Target (4'-phosphopantetheinyl transferase domain-containing protein, Agaricomycetes): MAILGIGVDLVNIPRITALLSRRDSQRFASRILSPDELALWQSIPLNRRVQFLAVRWGVKEAAYKAMFPVVRPTWKDLTYHGAKVADDGQWLKPSLTYRPPASSIPVIGRIHVSVSHDADYVYASVLVDGYS
Starting binder (a nanobody): QVQLQESGGGLVQPGGSLRLSCAASGSITRFDDMGWYRQAPGKQREQVATIEYGGITEYADSVKGRFTISRDNAKNTVYLQMNSLKPEDTAVYYCNAYAPTRFFGEIVSWGQGTQVTVSS

A model of the two together, with the target as the first chain:
Amino acid sequence: MAILGIGVDLVNIPRITALLSRRDSQRFASRILSPDELALWQSIPLNRRVQFLAVRWGVKEAAYKAMFPVVRPTWKDLTYHGAKVADDGQWLKPSLTYRPPASSIPVIGRIHVSVSHDADYVYASVLVDGYS
Amino acid sequence: QVQLQESGGGLVQPGGSLRLSCAASGSITRFDDMGWYRQAPGKQREQVATIEYGGITEYADSVKGRFTISRDNAKNTVYLQMNSLKPEDTAVYYCNAYAPTRFFGEIVSWGQGTQVTVSS
Repeated sequence: MAILGIGVDLVNIPRITALLSRRDSQRFASRILSPDELALWQSIPLNRRVQFLAVRWGVKEAAYKAMFPVVRPTWKDLTYHGAKVADDGQWLKPSLTYRPPASSIPVIGRIHVSVSHDADYVYASVLVDGYS
Repeated sequence: QVQLQESGGGLVQPGGSLRLSCAASGSITRFDDMGWYRQAPGKQREQVATIEYGGITEYADSVKGRFTISRDNAKNTVYLQMNSLKPEDTAVYYCNAYAPTRFFGEIVSWGQGTQVTVSS
């Protein structure tokens, strides 16, 4: 199984803060977040929303870079899940799901994602397996 | 695996007071943020007050000076003291709890809501 691509992105959190302060934050977030992510964003405290958005921004930018030009995902086609606990009590690693609006794609395999944060920056890395 | 149990709602006259309580139980022993939201008929749910584990609070402008949020970390319980109540405070009040997980995940829970009615 070959690698289709790798993408990385570095996000300056104060820049996301500035974008949210210059715009209707709900309208701006709805352009970036998938429906599931938007619902979650609306359910977290206001002071937590900038980092939430910065992470999804970085992950989706990295994903686009990993998939381009074979696949050109939109913001809403992608959903990021941080670590969560499965029904059996096991921790699940973070994941990125690709759900395009139209039938598409035998050309991509698994999507691998990792996110880190230090100071004002979020770093996102996405690796996409090829379809064999 | 988190349940939020609300109590303390009811009917009160304008100028009156109520104290809401919300206890969290289940698999999570610490919530970074707990808070109260409300939804009046025909309106969107809005954040009323939040309190961080360390005590930092935030209030909606419409309730500043009248409402006080507090928490008991040992009991995983958040309280909302509502004083000088007005008819416009009439809404369903929802408890909310938030905890971050590793790799920028989150656990978010909502209570079922408790009705607060301030009769004019």

The target belongs to a family of enzymes that attach the phosphopantetheine arm of coenzyme A to carrier proteins. Structures and binding effects alike are computed here; none has been measured. Residue numbers simply count along each chain as shown.

The site combines an apolar surface with two positive charges. Target residues Leu40, Ile44, Pro45, Phe52, Val55, Trp91, Pro94 and Val115 offer greasy contacts, while Arg48 and Arg56 invite acids. In the starting binder, Asp33 in CDR1 pairs with target Arg48. The long CDR3 does most of the rest: Tyr98 covers Ile44, Pro45 and Arg48, Arg102 and Phe103 run along target residues Tyr80 and Ala83, Phe104 sits among Gln51, Val55 and Val115, and Glu106 pairs with Arg56. Framework residues Gln47 and Trp110 hold the edge, at target Leu46 and Ser43.

### Trial 1: positions 32, 52 and 108

Three mutations are made together: aspartate 32 to threonine, glutamate 52 to aspartate and valine 108 to tryptophan. In the parent sequence, Asp32 grazes target Arg48, Glu52 hydrogen-bonds to Asn47, and Val108 rests on Ser43. Might this design be expected to bind the target more poorly?

Result: Yes, much poorer binding is predicted, and the parent sequence stays. The model finds no dependable placement, so no new contacts can be described. Tryptophan's bulk in place of valine may be part of the problem, but the three mutations cannot be separated.

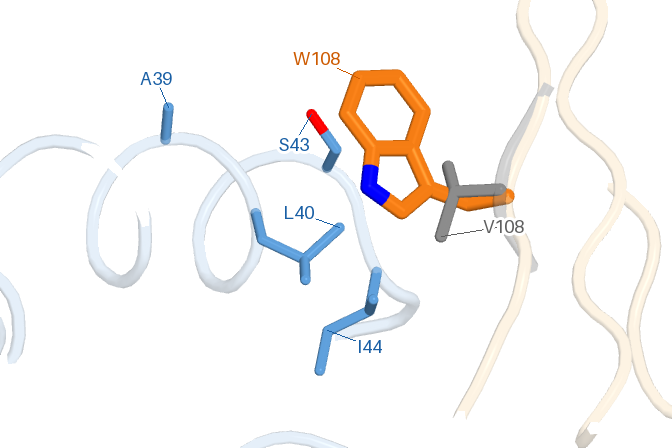
Valine 108 to tryptophan, laid onto the earlier design's pose, with the old side chain gray, the new one orange and target residues Ala39, Leu40, Ser43 and Ile44 blue. The close-ups each come from a single predicted structure, whose polar contacts are dashed; only those that persist from model to model count as bonds in the text.

### Trial 2: position 99

The mutation is alanine 99 to leucine, in CDR3. Ala99 has no steady contact with the target. What verdict would you give it for binding the target?

Result: Favourable; predicted binding goes up, and leucine 99 joins the parent sequence. Leu99 makes no steady target contact either, and elsewhere Glu52 loses its hydrogen bond to target Asn47. The contacts do not explain the gain.

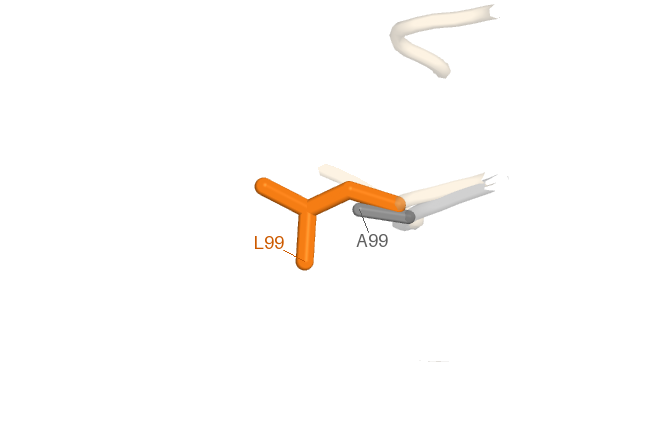
Alanine 99 to leucine, with no target residue close enough to be drawn.

### Trial 3: positions 104 and 106

Phenylalanine 104 to glycine is paired with glutamate 106 to aspartate. Phe104 packs against target residues Gln51, Val55, Val115, Ser116 and His117; Glu106 touches Leu40 and Phe52 and forms a salt bridge with Arg56. For binding to the target, is this design an upgrade or a downgrade?

Result: A downgrade, and a large one by prediction; the parent sequence is kept. Asp106 holds its salt bridge and Phe52 but loses Leu40. Gly104 has only a backbone hydrogen bond to Arg56. Arg102's backbone pairing with Ala83 and Trp110's hydrogen bond to Ser43 also disappear. Losing the aromatic ring probably leaves an apolar patch uncovered, though two mutations are in play.

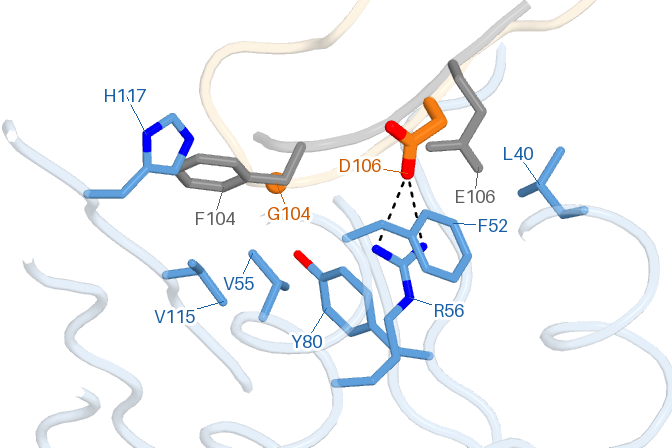
Phenylalanine 104 to glycine and glutamate 106 to aspartate, with target residues Leu40, Phe52, Val55, Arg56, Tyr80, Val115 and His117.

### Trial 4: position 100

The mutation is proline 100 to methionine. Pro100, in CDR3, has no steady target contact. Might the methionine design be expected to bind the target more poorly?

Result: No; predicted binding is about the same, and the parent sequence is unchanged. Met100 only brushes target Gln51, while Glu52 regains its hydrogen bond to Asn47. Neither contact seems to count for much here.

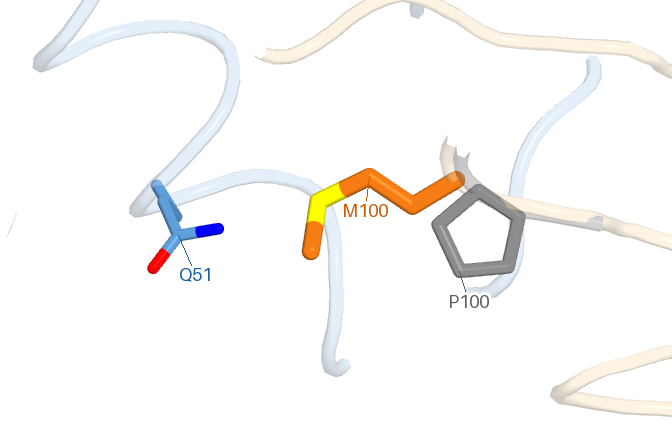
Proline 100 to methionine, with target residue Gln51.

### Trial 5: positions 102 and 103

Arginine 102 to proline comes with phenylalanine 103 to tyrosine. Arg102 pairs backbone to backbone with target Ala83. Phe103 makes a backbone hydrogen bond to Tyr80 and packs on Ala83 and Pro94. What verdict would you give the pair for binding the target?

Result: Favourable; binding is predicted to improve, and both mutations are carried forward. Pro102 keeps the backbone pairing and adds packing on Ala83 and Trp91. Tyr103 keeps its backbone bond and Pro94, exchanging Ala83 for Val115. Proline's apolar ring plausibly suits this surface better than a charged arginine, but the credit cannot be divided.

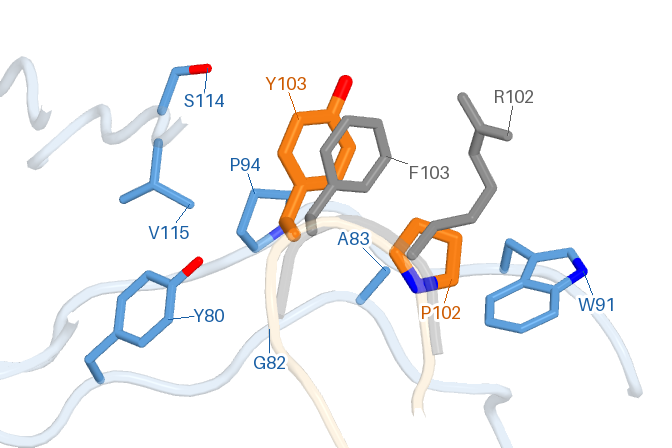
Arginine 102 to proline and phenylalanine 103 to tyrosine, with target residues Tyr80, Gly82, Ala83, Trp91, Pro94, Ser114 and Val115.

### Trial 6: position 104 alone

Phenylalanine 104 to glycine now stands by itself. In the current parent sequence, Phe104 packs on target Gln51, Val55, Val115, Ser116 and His117, and its backbone hydrogen-bonds to Arg56. Is this design an upgrade or a downgrade for binding the target?

Result: A downgrade; weaker binding is predicted, and the parent sequence stays. Gly104 keeps the backbone bond but loses all the packing. With only one mutation, the loss can be placed here: the missing ring is the likely cause.

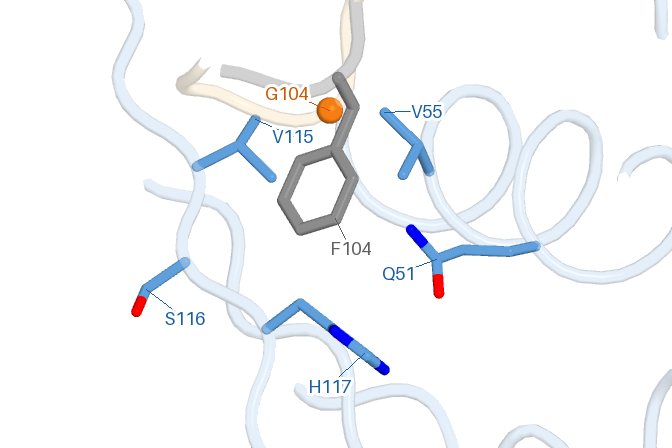
Phenylalanine 104 to glycine, with target residues Gln51, Val55, Val115, Ser116 and His117.

### Trial 7: positions 50, 104 and 106

The mutations are threonine 50 to leucine, phenylalanine 104 to tyrosine and glutamate 106 to glutamine. Thr50, in CDR2, has no steady target contact; Phe104 fills its mostly apolar patch; Glu106 pairs with target Arg56 and packs on Leu40 and Phe52. Might this design be expected to bind more poorly?

Result: Yes, far poorer binding is predicted, and nothing is carried forward. The modelled pose is too uncertain to read contacts from. Glutamine is neutral and cannot form a salt bridge with Arg56, which may contribute alongside the other changes.

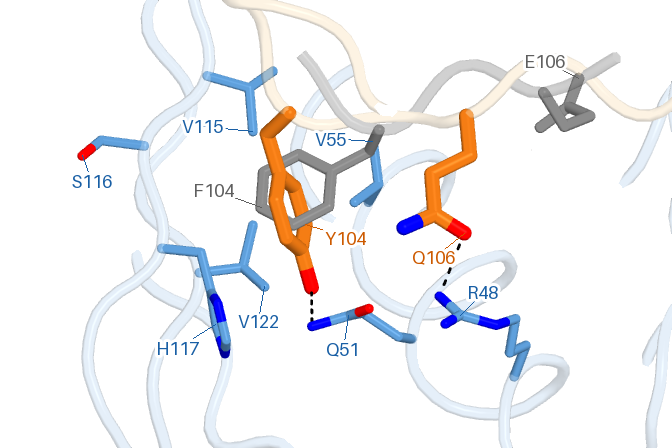
Phenylalanine 104 to tyrosine and glutamate 106 to glutamine, with target residues Arg48, Gln51, Val55, Val115, Ser116, His117 and Val122.

### Trial 8: positions 32, 105 and 106

Aspartate 32 to glutamate, glycine 105 to phenylalanine and glutamate 106 to aspartate arrive together. Asp32 lightly touches target Arg48, Gly105 lies against Gly82 and Ala83, and Glu106 holds Arg56, Leu40 and Phe52. What verdict would you give this design?

Result: Unfavourable; binding is predicted to fall sharply, so the parent sequence remains. No reliable arrangement emerges. Two of the mutations keep their negative charge, so the large ring at position 105 is the likelier suspect, though this trial cannot prove it.

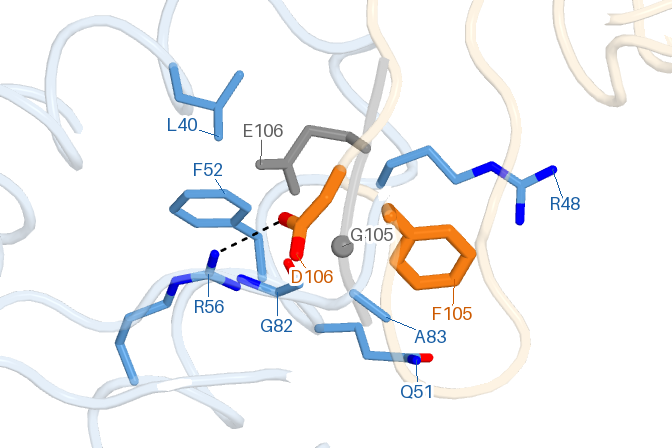
Glycine 105 to phenylalanine and glutamate 106 to aspartate, with target residues Leu40, Arg48, Gln51, Phe52, Arg56, Gly82 and Ala83.

### Trial 9: position 101

The mutation is threonine 101 to serine. Thr101's side chain hydrogen-bonds to the backbone of target Ala83, and it packs on Trp91. Is the serine design an upgrade or a downgrade?

Result: A downgrade, predicted to be large; threonine stays in the parent sequence. The model offers no settled contacts for Ser101. Serine keeps the hydroxyl and lacks only a methyl group, which does not readily account for so big a drop.

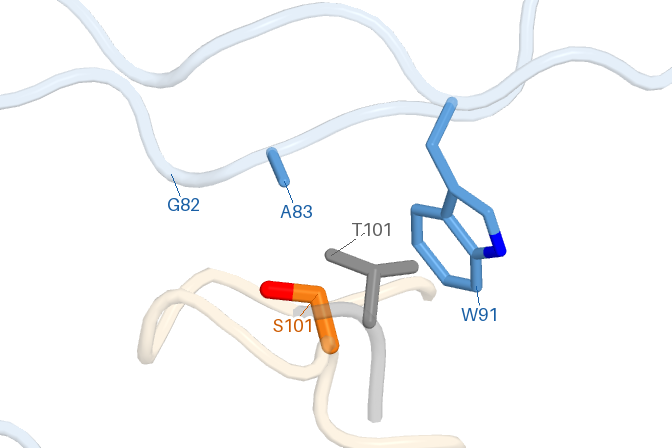
Threonine 101 to serine, with target residues Gly82, Ala83 and Trp91.

### Trial 10: position 105 alone

Here glycine 105 to tyrosine is the only mutation. Gly105 makes light contact with target Gly82 and Ala83. Might the tyrosine design be expected to bind the target more poorly?

Result: Yes, much poorer binding is predicted, and glycine is retained. Again the pose cannot be trusted in detail. A bulky side chain probably has too little room where glycine sits so near the target.

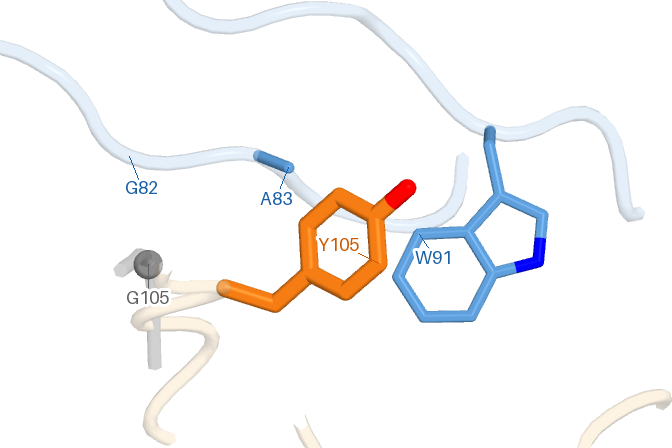
Glycine 105 to tyrosine, with target residues Gly82, Ala83 and Trp91.

### Trial 11: positions 57, 102 and 103

Threonine 57 to alanine joins proline 102 to arginine and tyrosine 103 to phenylalanine, the last two restoring the starting residues. Thr57 has no steady target contact. Pro102 pairs with the backbone of target Ala83 and packs on Ala83 and Trp91; Tyr103 bonds through its backbone to Tyr80 and packs on Pro94 and Val115. What verdict would you give this design?

Result: Unfavourable; predicted binding goes down, and the parent sequence stands. Arg102 keeps the backbone pairing but loses the packing, while Phe103 trades Val115 for Ala83. Losing proline's apolar contacts is a reasonable explanation, although the mutations were not tested singly.

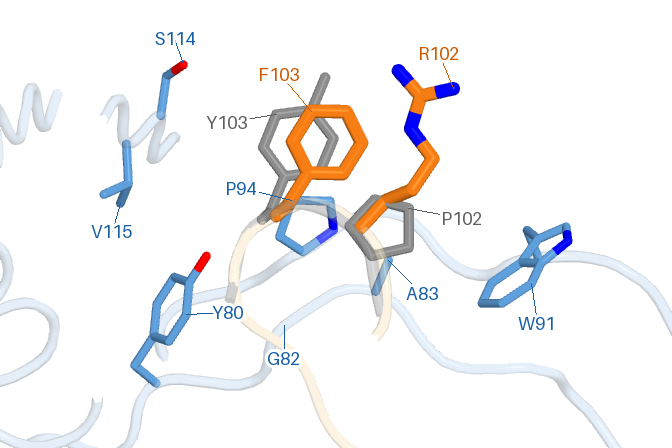
Proline 102 to arginine and tyrosine 103 to phenylalanine, with target residues Tyr80, Gly82, Ala83, Trp91, Pro94, Ser114 and Val115.

### Trial 12: positions 98, 103 and 104

The three mutations are tyrosine 98 to valine, tyrosine 103 to glutamate and phenylalanine 104 to tryptophan. Tyr98 packs on target Ile44, Pro45 and Arg48; Tyr103 lies on Pro94 and Val115; Phe104 occupies the patch around Val55 and Val115. Is this design an upgrade or a downgrade?

Result: A downgrade, and a large one by prediction; the parent sequence is unchanged. No firm contacts can be assigned. Glutamate would bring a charge to the apolar surface of Pro94 and Val115, one possible cause among three.

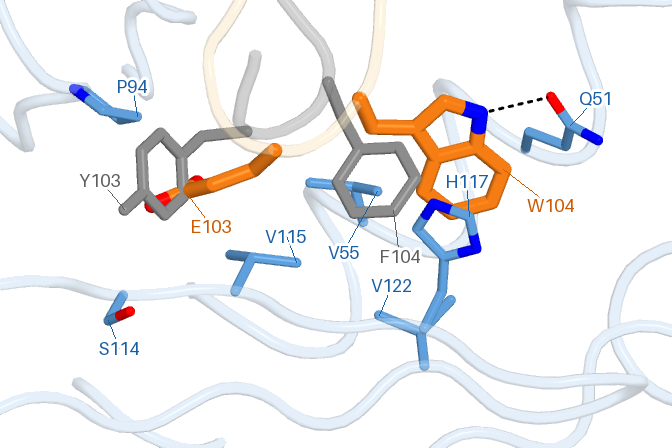
Tyrosine 103 to glutamate and phenylalanine 104 to tryptophan, with target residues Gln51, Val55, Pro94, Ser114, Val115, His117 and Val122.

### Trial 13: positions 104 and 106 again

Phenylalanine 104 to glycine and glutamate 106 to aspartate return, now alongside Pro102 and Tyr103. Phe104 still packs on target Gln51, Val55, Val115, Ser116 and His117, and Glu106 still pairs with Arg56. Might this design be expected to bind more poorly?

Result: Yes, far poorer binding is predicted, and the parent sequence stays. This time the model settles on no clear interface. The lost aromatic ring is again the likely weakness, since glycine 104 alone already lowers predicted binding.

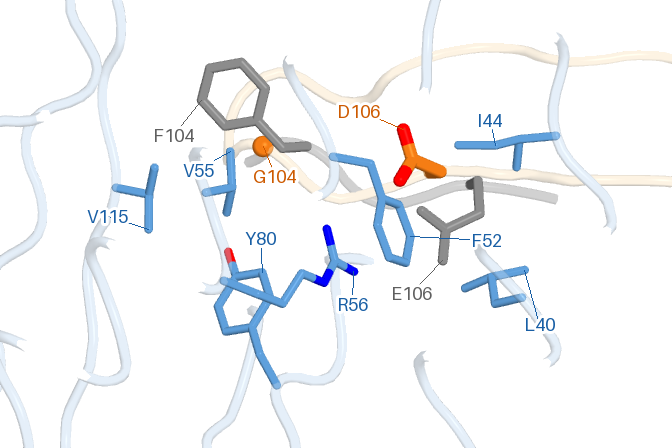
Phenylalanine 104 to glycine and glutamate 106 to aspartate, with target residues Leu40, Ile44, Phe52, Val55, Arg56, Tyr80 and Val115.

### Trial 14: positions 50, 102 and 104

Threonine 50 to isoleucine, proline 102 to isoleucine and phenylalanine 104 to leucine are combined. Thr50 has no steady contact; Pro102 pairs with target Ala83 and packs on Trp91; Phe104 fills its patch and bonds through its backbone to Arg56. What verdict would you give this design?

Result: Unfavourable; a large fall in binding is predicted, and none of the three is kept. Ile50 gains target Pro45, but Ile102 only skims Ala83, and Leu104 keeps just Val55, Val115 and His117. Leucine is apolar but has no aromatic ring, which may explain part of the loss.

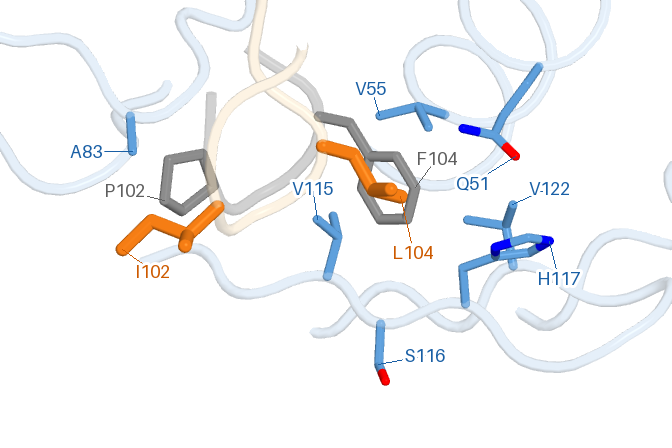
Proline 102 to isoleucine and phenylalanine 104 to leucine, with target residues Gln51, Val55, Ala83, Val115, Ser116, His117 and Val122.

### Trial 15: positions 33, 50 and 103

The mutations are aspartate 33 to glutamate, threonine 50 to tryptophan and tyrosine 103 to phenylalanine. Asp33 packs on target Pro45 and pairs with Arg48, Thr50 touches nothing steadily, and Tyr103 packs on Pro94 and Val115. Is this design an upgrade or a downgrade?

Result: A downgrade, predicted to be large, so the parent sequence holds. Yet Glu33 keeps both contacts, Trp50 gains Pro45, and Tyr37 gains a hydrogen bond to the backbone of Ile44. Phe103 loses only Val115. These contacts do not explain the result.

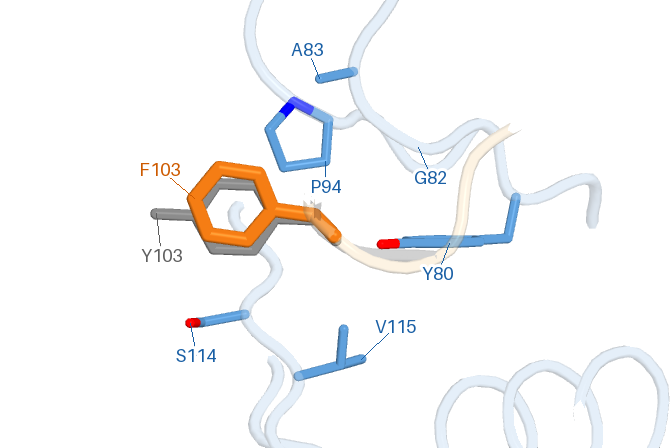
Tyrosine 103 to phenylalanine, with target residues Tyr80, Gly82, Ala83, Pro94, Ser114 and Val115.

### Trial 16: positions 58, 98 and 102

Glutamate 58 to aspartate, tyrosine 98 to threonine and proline 102 to tyrosine are made together. Glu58 slightly touches target Asn47, Tyr98 covers Ile44, Pro45 and Arg48, and Pro102 sits on Ala83 and Trp91. Might this design be expected to bind more poorly?

Result: Yes, much poorer binding is predicted, and the parent sequence remains. The new contacts cannot be resolved. Threonine is too small to replace Tyr98's ring, a plausible but unisolated cause.

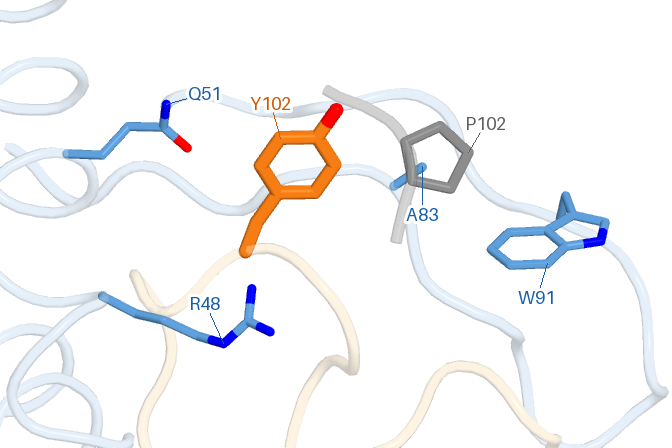
Proline 102 to tyrosine, laid onto the earlier design's pose, with target residues Arg48, Gln51, Ala83 and Trp91.

### Trial 17: positions 33, 103 and 106

Aspartate 33 to valine, tyrosine 103 to phenylalanine and glutamate 106 to aspartate form the next set. Asp33 packs on target Pro45 and pairs with Arg48; Tyr103 lies on Pro94 and Val115; Glu106 pairs with Arg56 and packs on Leu40 and Phe52. What verdict would you give this design?

Result: Favourable; predicted binding goes up, and all three mutations enter the parent sequence. Val33 keeps Pro45 and gives up Arg48, but Asp32 and Glu52 now both form salt bridges with that arginine. Phe103 packs on Ala83 and Pro94. Asp106 keeps its old contacts and adds Ile44. The replacement acids probably make the loss of Asp33 affordable, though no single mutation earns the credit.

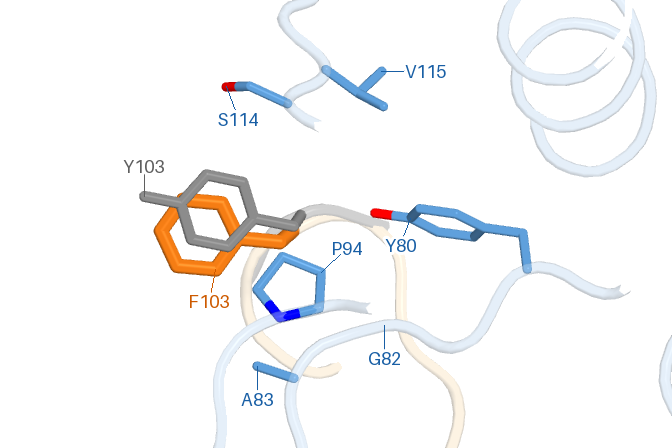
Tyrosine 103 to phenylalanine, with target residues Tyr80, Gly82, Ala83, Pro94, Ser114 and Val115.

### Trial 18: position 104 once more

The mutation is phenylalanine 104 to valine. Phe104 packs on target Gln51, Val55, Val115, Ser116 and His117, with a backbone hydrogen bond to Arg56. Is the valine design an upgrade or a downgrade?

Result: A downgrade, and a large one by prediction; phenylalanine stays. No dependable contacts can be listed for Val104. Valine is apolar but smaller and without a ring, so it probably cannot cover the same surface.

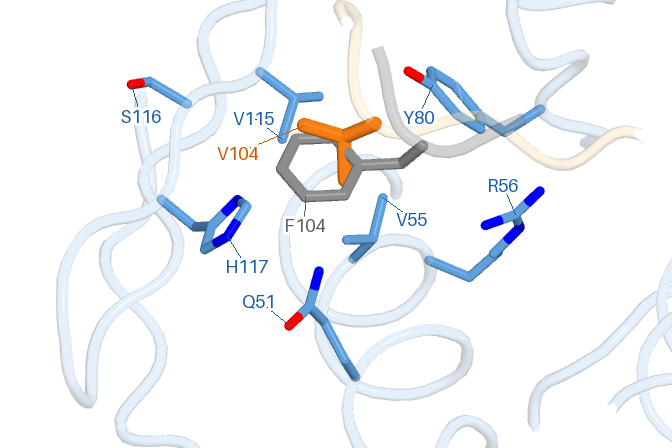
Phenylalanine 104 to valine, with target residues Gln51, Val55, Arg56, Tyr80, Val115, Ser116 and His117.

### The best design

The best design is the parent sequence as it stands after trial 17. It differs from the start by valine 33, leucine 99, proline 102 and aspartate 106, with position 103 back to phenylalanine, and it is predicted to bind far better than the start.

Best design: QVQLQESGGGLVQPGGSLRLSCAASGSITRFDVMGWYRQAPGKQREQVATIEYGGITEYADSVKGRFTISRDNAKNTVYLQMNSLKPEDTAVYYCNAYLPTPFFGDIVSWGQGTQVTVSS

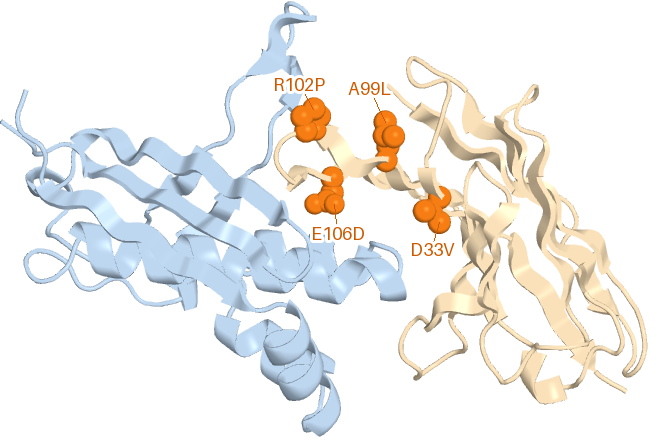
The whole final complex, with the target pale blue, the binder pale orange and the side chains that differ from the start shown as orange spheres.

### What this target wants from a binder

The predictions favor a CDR3 that carries most of the interface. Position 104 wants phenylalanine: glycine and valine each lower predicted binding on their own, and leucine, tyrosine and tryptophan appear only in designs that fall. Position 105 wants glycine, since tyrosine alone is predicted to be very costly. Position 101 favors threonine over serine, for reasons the contacts leave open.

Target Arg56 calls for an acid at position 106. Aspartate works in the best design, while neutral glutamine appears only in a losing combination. Target Arg48 also suits acids, but Asp32 and Glu52 can serve it when position 33 is valine. Proline at 102 fits the surface of Ala83 and Trp91, and position 103 accepts tyrosine or phenylalanine depending on its neighbours. Tyrosine at 98 looks worth keeping, though its replacements were never tested alone.

Leucine at 99 helps without touching the target, and larger apolar residues at position 50 touch Pro45 only in designs that fall. A new contact is therefore not a reliable sign of better predicted binding. The predictions advise against shrinking Phe104, crowding Gly105 or removing the acid that faces Arg56.